Q: The target is an Enterococcus restriction endonuclease type IV Mrr domain-containing protein: MNELLTENEVVEIMMSYLNSQGYTIERYATTTQTGIDIEAFKNGNKICIEAKGATSSMKDSARYGKPFNDNQVKNHIGKAVVAALKVLNQECKDTISAIALPNNATHKKQINEIQTPLKQLGIKVFLVSKDNVLDYF

The starting binder is a nanobody, numbered sequentially rather than by an antibody scheme: EVQLVESGGGLVQAGGSLRLSCAASGFTFSDDQYGWYRQAPGKQRVVVASIGPGGYAAYPDSVKGRFTISRDNAKNTVYLQMNSLKPEDTAVYYCAKIEFRDGKVYEHWGQGTQVTVSS

The predicted pose of the binder on its target:
Amino acid sequence: MNELLTENEVVEIMMSYLNSQGYTIERYATTTQTGIDIEAFKNGNKICIEAKGATSSMKDSARYGKPFNDNQVKNHIGKAVVAALKVLNQECKDTISAIALPNNATHKKQINEIQTPLKQLGIKVFLVSKDNVLDYF
Amino acid sequence: EVQLVESGGGLVQAGGSLRLSCAASGFTFSDDQYGWYRQAPGKQRVVVASIGPGGYAAYPDSVKGRFTISRDNAKNTVYLQMNSLKPEDTAVYYCAKIEFRDGKVYEHWGQGTQVTVSS
């Protein structure tokens, strides 16, 4: 199923998912704001999520509605990994650092190429579609 | 003014089903997240279902497969279909609107409806 989720849609789906898992969303960011995209708490344990979409969130962008190509996806995943590493460096030990990506072939292929080091660092990855959130690793 | 009114609660035998409704008024319905929560006597209020503006629905493991949340934007109503009910599902059930605005989260709660599941 080839769904072109925007980053804002990935954020919205993840917030609903986290809420269903007992998290309280403390803050979130849209594509026009800086900082980590979602901060949430459950029983004093924090999760910080950096989200990426499969297409532009900006309606006036020339690429609105067009899927990101392989190089764009590579760059987006790279930025997400750096953000996730900063969370591990800046937050307390109990904070979960995570990346949420669209569940499509391009994002899945590229995140799989770096799976082992991400797992060793304890960075979680979620794969997001319109009707599902997969706790991937 | 935001108003959320739950209905459909009552007494039901274990194994039975019940459908709760939450009528929403005083705001734009379609842009917000909604949830159903429950609070058993002496316990904390806990989430049992959530649904986003795009229709994504999610559940904790304790009710997954038994409870279904849905929304009807034309009727400004959120539903909770509860199947295979157990005595442990006995609680006051609350509808909540979770508004995301300017990077902050605002919660609006209904008054609750009692659900009692007899063995």

Where do they meet?

A: The binder's CDR1, CDR2 and framework face the target helix spanning E12 to Q21. CDR2 also reaches target D131 to V133, while CDR3 lies against the target strand carrying I25 and Y28. All structures and outcomes here are computed, and none is measured.

Q: The first trial is G54R+F100Y. Binder G54 has no steady contact, while F100 touches target M15, I25 and Y28. Does the pair leave binding intact?

A: Yes, predicted binding is essentially untouched, so the start remains the working design. R54 forms a salt bridge with target E12 and Y100 adds a hydrogen bond to target N19, with no evident net benefit.

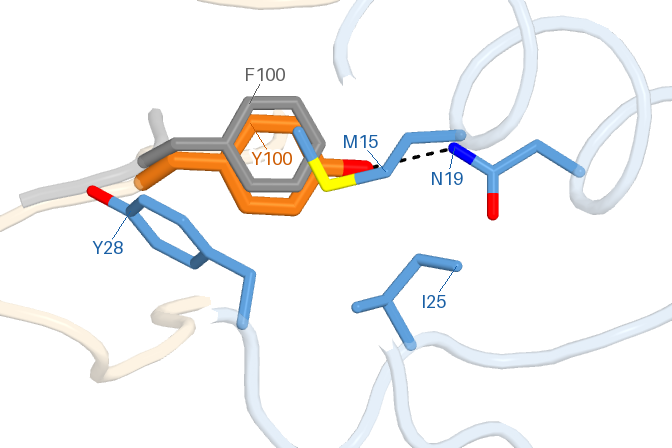
F100Y by target M15, N19, I25 and Y28, with the old side chain gray, the new orange and the target blue. Here and below, any dashes link polar atoms that lie close in one sampled model; the description keeps to bonds found in a majority of the models.

Q: Binder Y56 rests on target I13, S16, Y17 and D131 to V133, and R101's backbone hydrogen-bonds to target Y28. Would Y56F+R101Y lose grip?

A: Yes, its predicted grip loosens greatly, and no reliable pose emerges. Losing Y56's hydroxyl may matter beside that partly polar patch, but either substitution could be responsible.

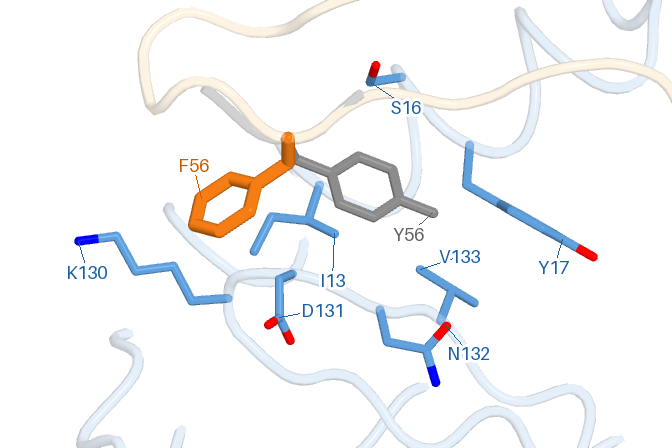
Y56F on the earlier pose, near target I13, Y17 and D131.

Q: Binder Q33 touches target S16 and hydrogen-bonds to target N19, whereas I98 has no steady partner. Does Q33A+I98H gain or lose affinity?

A: It gains a great deal of predicted affinity and becomes the working design. A33 makes no steady contact, while H98 packs against target N19 and hydrogen-bonds to it. Backbone bonds form from binder G52 to target S16 and from G103 to target Y28, though S50 and F100 lose some contacts. Histidine may be the better partner for N19's amide, but neither substitution is tested alone.

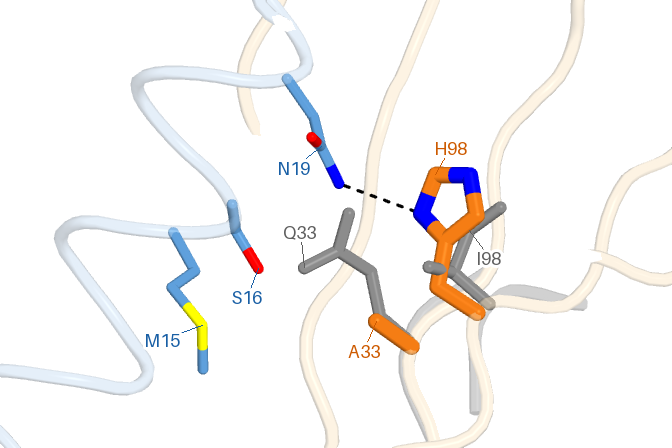
Q33A+I98H beside target M15, S16 and N19.

Q: Binder A58 grazes target S16, Y17 and S20, and G103 has that backbone bond to target Y28. What does A58Y+G103L do to engagement?

A: Engagement is predicted to be much weaker, with no dependable pose. Position 103 may need glycine's backbone freedom, though tyrosine at 58 could also contribute.

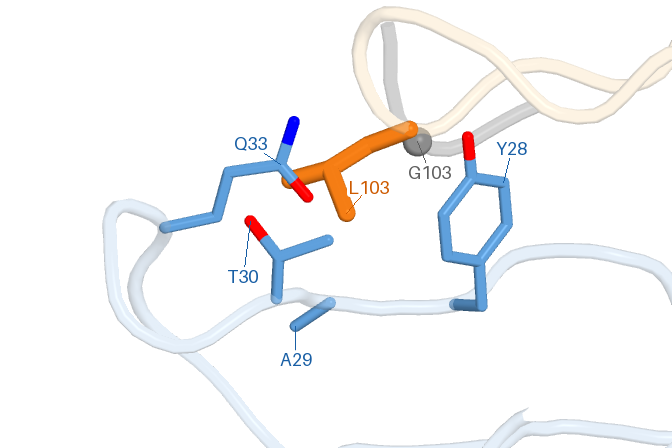
G103L on the earlier pose, near target Y28, A29 and T30.

Q: Binder S50 hydrogen-bonds to the backbone of target S16 and touches S20, while R101's backbone bonds to target Y28. Is S50R+R101S a stronger binder or a weaker one?

A: A far weaker one in the prediction, which cannot place it confidently. Arginine is probably too long for a position so close to the helix, although R101S may share the blame.

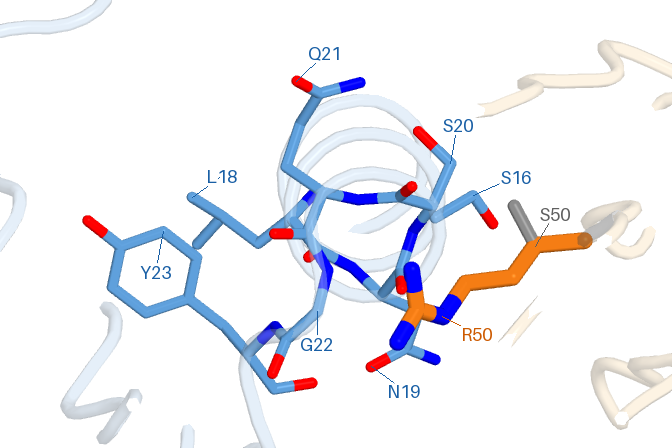
S50R on the earlier pose, near target S16, N19 and S20.

Q: Binder G52's backbone bonds to target S16, and G54 just brushes target K130. How is binding affected by G52R+G54Y?

A: Very negatively, as modelled, and the pose is uncertain. Two bulky side chains replacing glycines could crowd the helix or reshape CDR2.

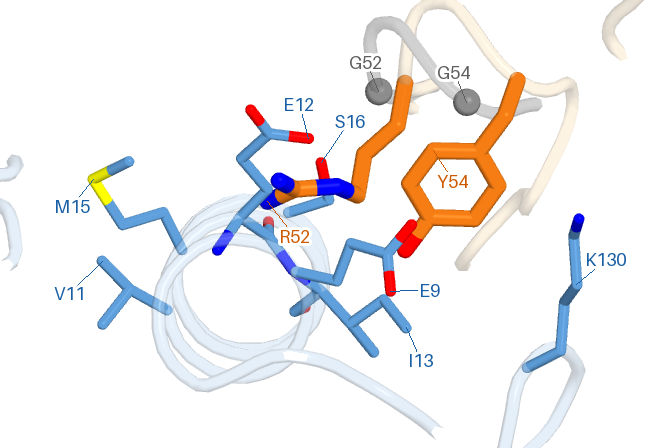
G52R+G54Y on the earlier pose, near target E12, S16 and K130.

Q: A58F+F100L changes binder A58, which skims the helix, and F100, which lies on target M15 and Y28. Does binding survive?

A: Yes, it is predicted to improve, making this the working design. F58 covers target I13, S16, Y17 and D131 to V133, while L100 keeps only the Y28 contact. Binder Y56 gives up target S16 and Y17 and meets E12. The added ring plausibly buries more surface, but the leucine could equally supply the gain.

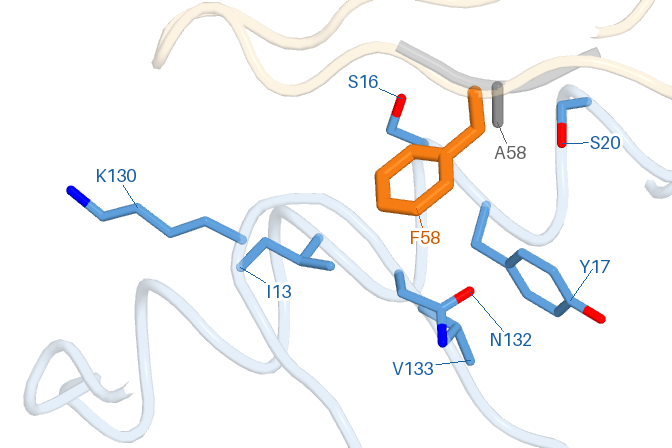
A58F beside target I13, S16, Y17 and V133.

Q: Binder S50 now hydrogen-bonds to target S16's side chain and backbone, and G54's backbone bonds to target E12. Would S50G+G54P loosen the grip?

A: Yes, the expected grip is far looser, with no trustworthy pose. Glycine removes the hydroxyl and proline restricts the backbone, so either could undo those bonds.

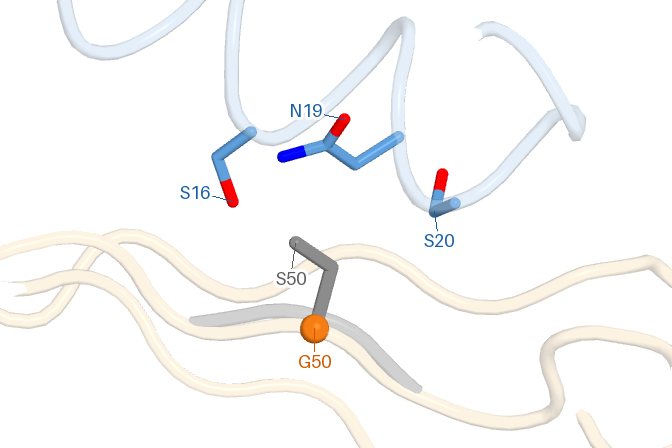
S50G on the earlier pose, near target S16, N19 and S20.

Q: Binder G52 now only grazes target E12 and S16, and G55 brushes target E12. Does G52N+G55R gain or lose affinity?

A: Computed affinity falls sharply. There is no reliable pose to explain why, though this stretch of CDR2 may have little room for larger residues.

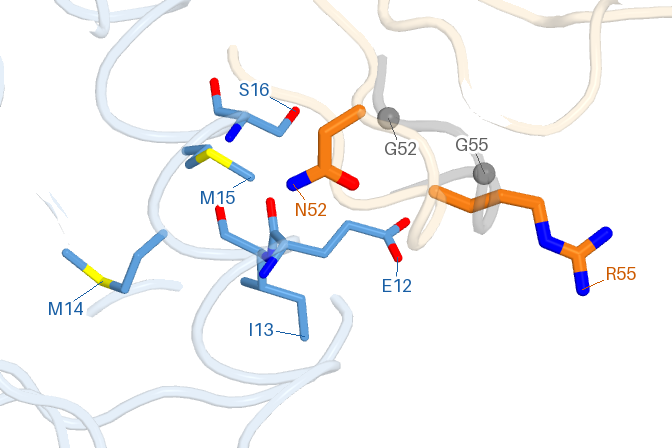
G52N+G55R on the earlier pose, near target E12, I13 and S16.

Q: Binder F58 covers the patch around target Y17, and G103 pairs with target Y28's backbone. What should F58T+G103W do to engagement?

A: Much weaker engagement is predicted, without a settled pose. Threonine probably cannot replace the ring's packing, and tryptophan may distort CDR3. Their effects cannot be separated.

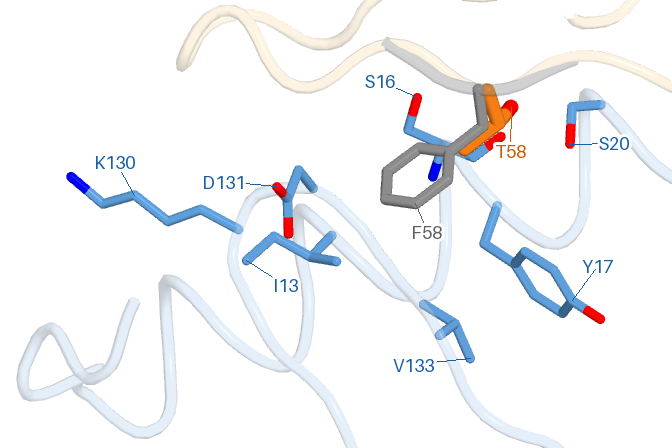
F58T on the earlier pose, near target I13, Y17 and V133.

Q: G52S+F58A alters binder G52, lightly touching target E12 and S16, and F58, spread over the patch around target Y17. Is it stronger or weaker than the working design?

A: It is a stronger predicted binder and is carried forward. S52 makes a backbone hydrogen bond to target S16. A58 hardly reaches the helix, but binder Y56 regains target S16, Y17 and D131. One aromatic ring therefore seems sufficient for this patch, and serine may steady the loop.

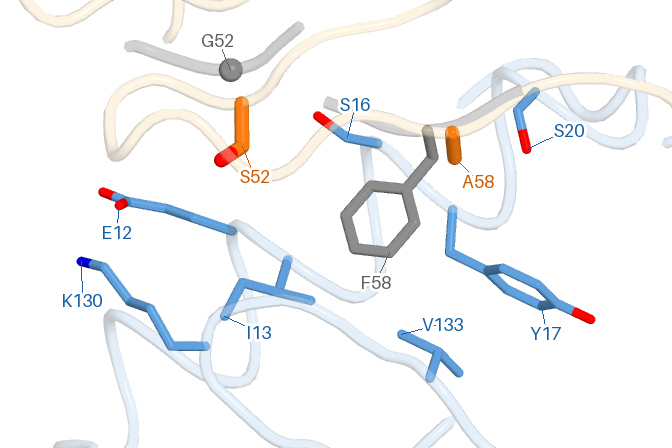
G52S+F58A beside target E12, S16 and Y17.

Q: Binder A58 again skims target S16, Y17 and S20, and D102 grazes target Y28. How does A58T+D102E affect binding?

A: Predicted binding suffers badly, and no convincing pose remains. Such light contacts do not explain this. Size at 58 is unlikely to be the whole reason, since phenylalanine fits in an earlier design.

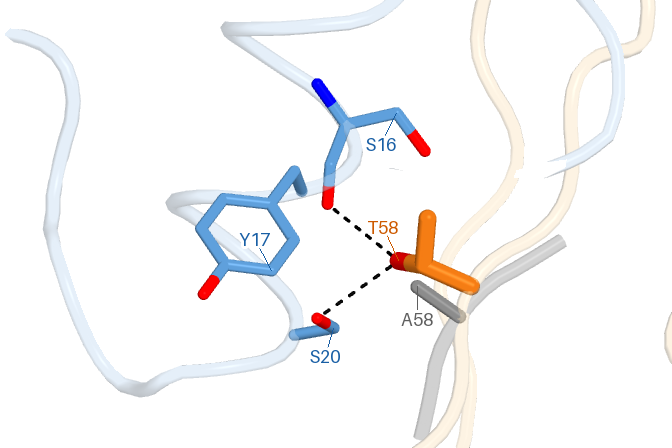
A58T beside target S16, Y17 and S20.

Q: Binder H98 packs against and hydrogen-bonds to target N19, and L100 lies on target M15 and Y28. Does H98N+L100I leave binding intact?

A: No, it severely impairs modelled binding. I100 keeps the same partners, but N98 scarcely reaches target N19. Backbone bonds also vanish from binder Y59 to target Q21 and from R101 and G103 to target Y28. Asparagine may be too short, or isoleucine's branching may shift CDR3.

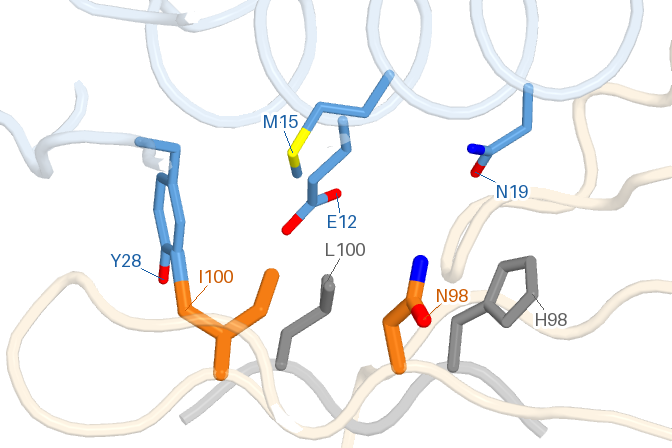
H98N+L100I beside target M15, N19 and Y28.

Q: Binder Y56 spans the patch between target Y17 and V133, and L100 touches target M15 and Y28. Would Y56H+L100Y lose grip?

A: Yes, the predicted grip is much looser and the pose unresolved. Tyrosine at 100 appears tolerated in the first trial, so the smaller, more polar histidine at 56 is the likelier cause.

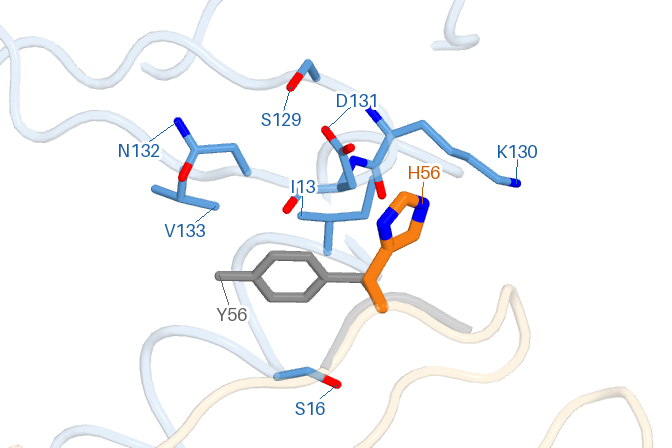
Y56H on the earlier pose, near target I13, D131 and V133.

Q: Binder I51 brushes target S16, and Y59's backbone bonds to target Q21. Does I51L+Y59L gain or lose affinity?

A: It loses predicted affinity. L51 still brushes target S16, while L59 loses the bond and only grazes target S20. Because that bond comes from the backbone, its loss suggests a local shift, which either substitution could cause.

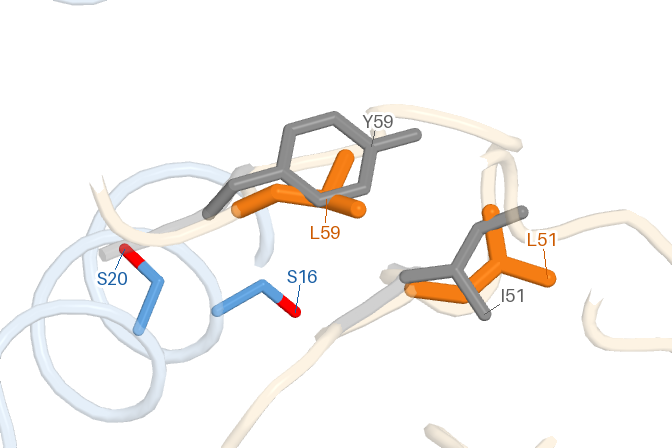
I51L+Y59L beside target S16 and S20.

Q: Binder S50 sits against target S16 and bonds to its backbone, while G54 has no steady contact. What follows for engagement from S50L+G54P?

A: Far weaker engagement is expected, with no credible pose. Leucine cannot supply serine's side-chain hydrogen bond, which fits the other losses at 50, although proline may also disturb the loop.

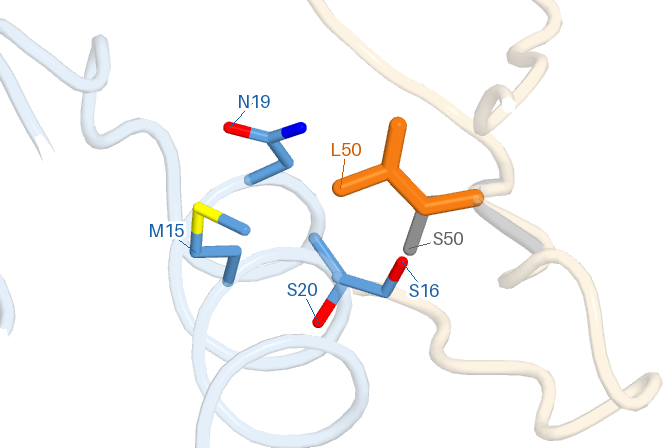
S50L on the earlier pose, near target S16, N19 and S20.

Q: Binder P53 rests on target E12, and K104 skims target E26 and Y28. Is P53Y+K104V a stronger binder or a weaker one?

A: A much weaker one, by prediction. Y53 still meets target E12, but binder S52 switches its hydrogen bond from target S16 to E12. Binder Y56 loses target V133, and Y59 loses target Q21. Proline may hold CDR2 in shape, and lysine's charge may help near the acidic target E26.

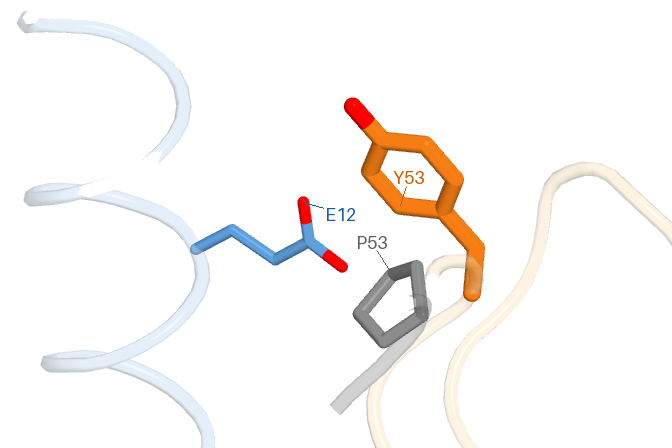
P53Y beside target E12.

Q: Which design ranks best overall?

A: The working design, which carries Q33A+G52S+I98H+F100L, with position 58 back to alanine. It has a confidently modelled interface and is predicted to bind far better than the start: EVQLVESGGGLVQAGGSLRLSCAASGFTFSDDAYGWYRQAPGKQRVVVASISPGGYAAYPDSVKGRFTISRDNAKNTVYLQMNSLKPEDTAVYYCAKHELRDGKVYEHWGQGTQVTVSS

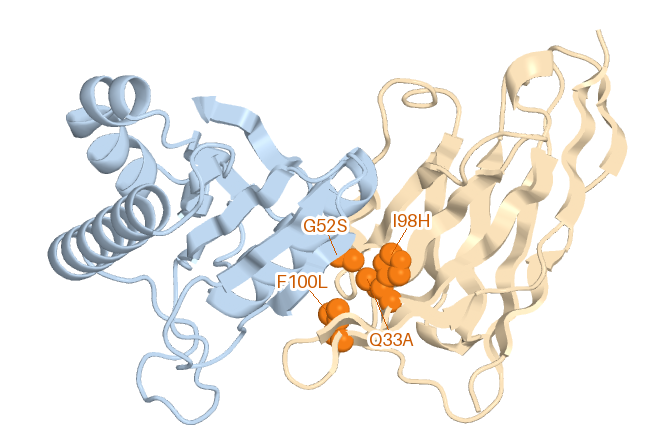
The final complex, with the target pale blue, the binder pale orange and side chains that differ from the start as orange spheres.

Q: What does this target want from a binder?

A: The predictions favor small residues against the helix, with binder S50 and S52 hydrogen-bonding to target S16 and P53 resting on target E12. They favor tyrosine at 56 across target I13, Y17 and D131 to V133, and histidine at 98, together with alanine at 33, for target N19. In CDR3 they favor hydrophobic packing from L100 and V105, plus backbone bonds from R101 and G103 to target Y28. Binder Y59's backbone bond to target Q21 also seems worth keeping.

They disfavor replacing binder S50, P53 or Y56, shortening H98, adding bulk at 52 or 103, and placing proline at 54 or threonine at 58. Since every trial pairs two substitutions, each preference at a single position remains an inference.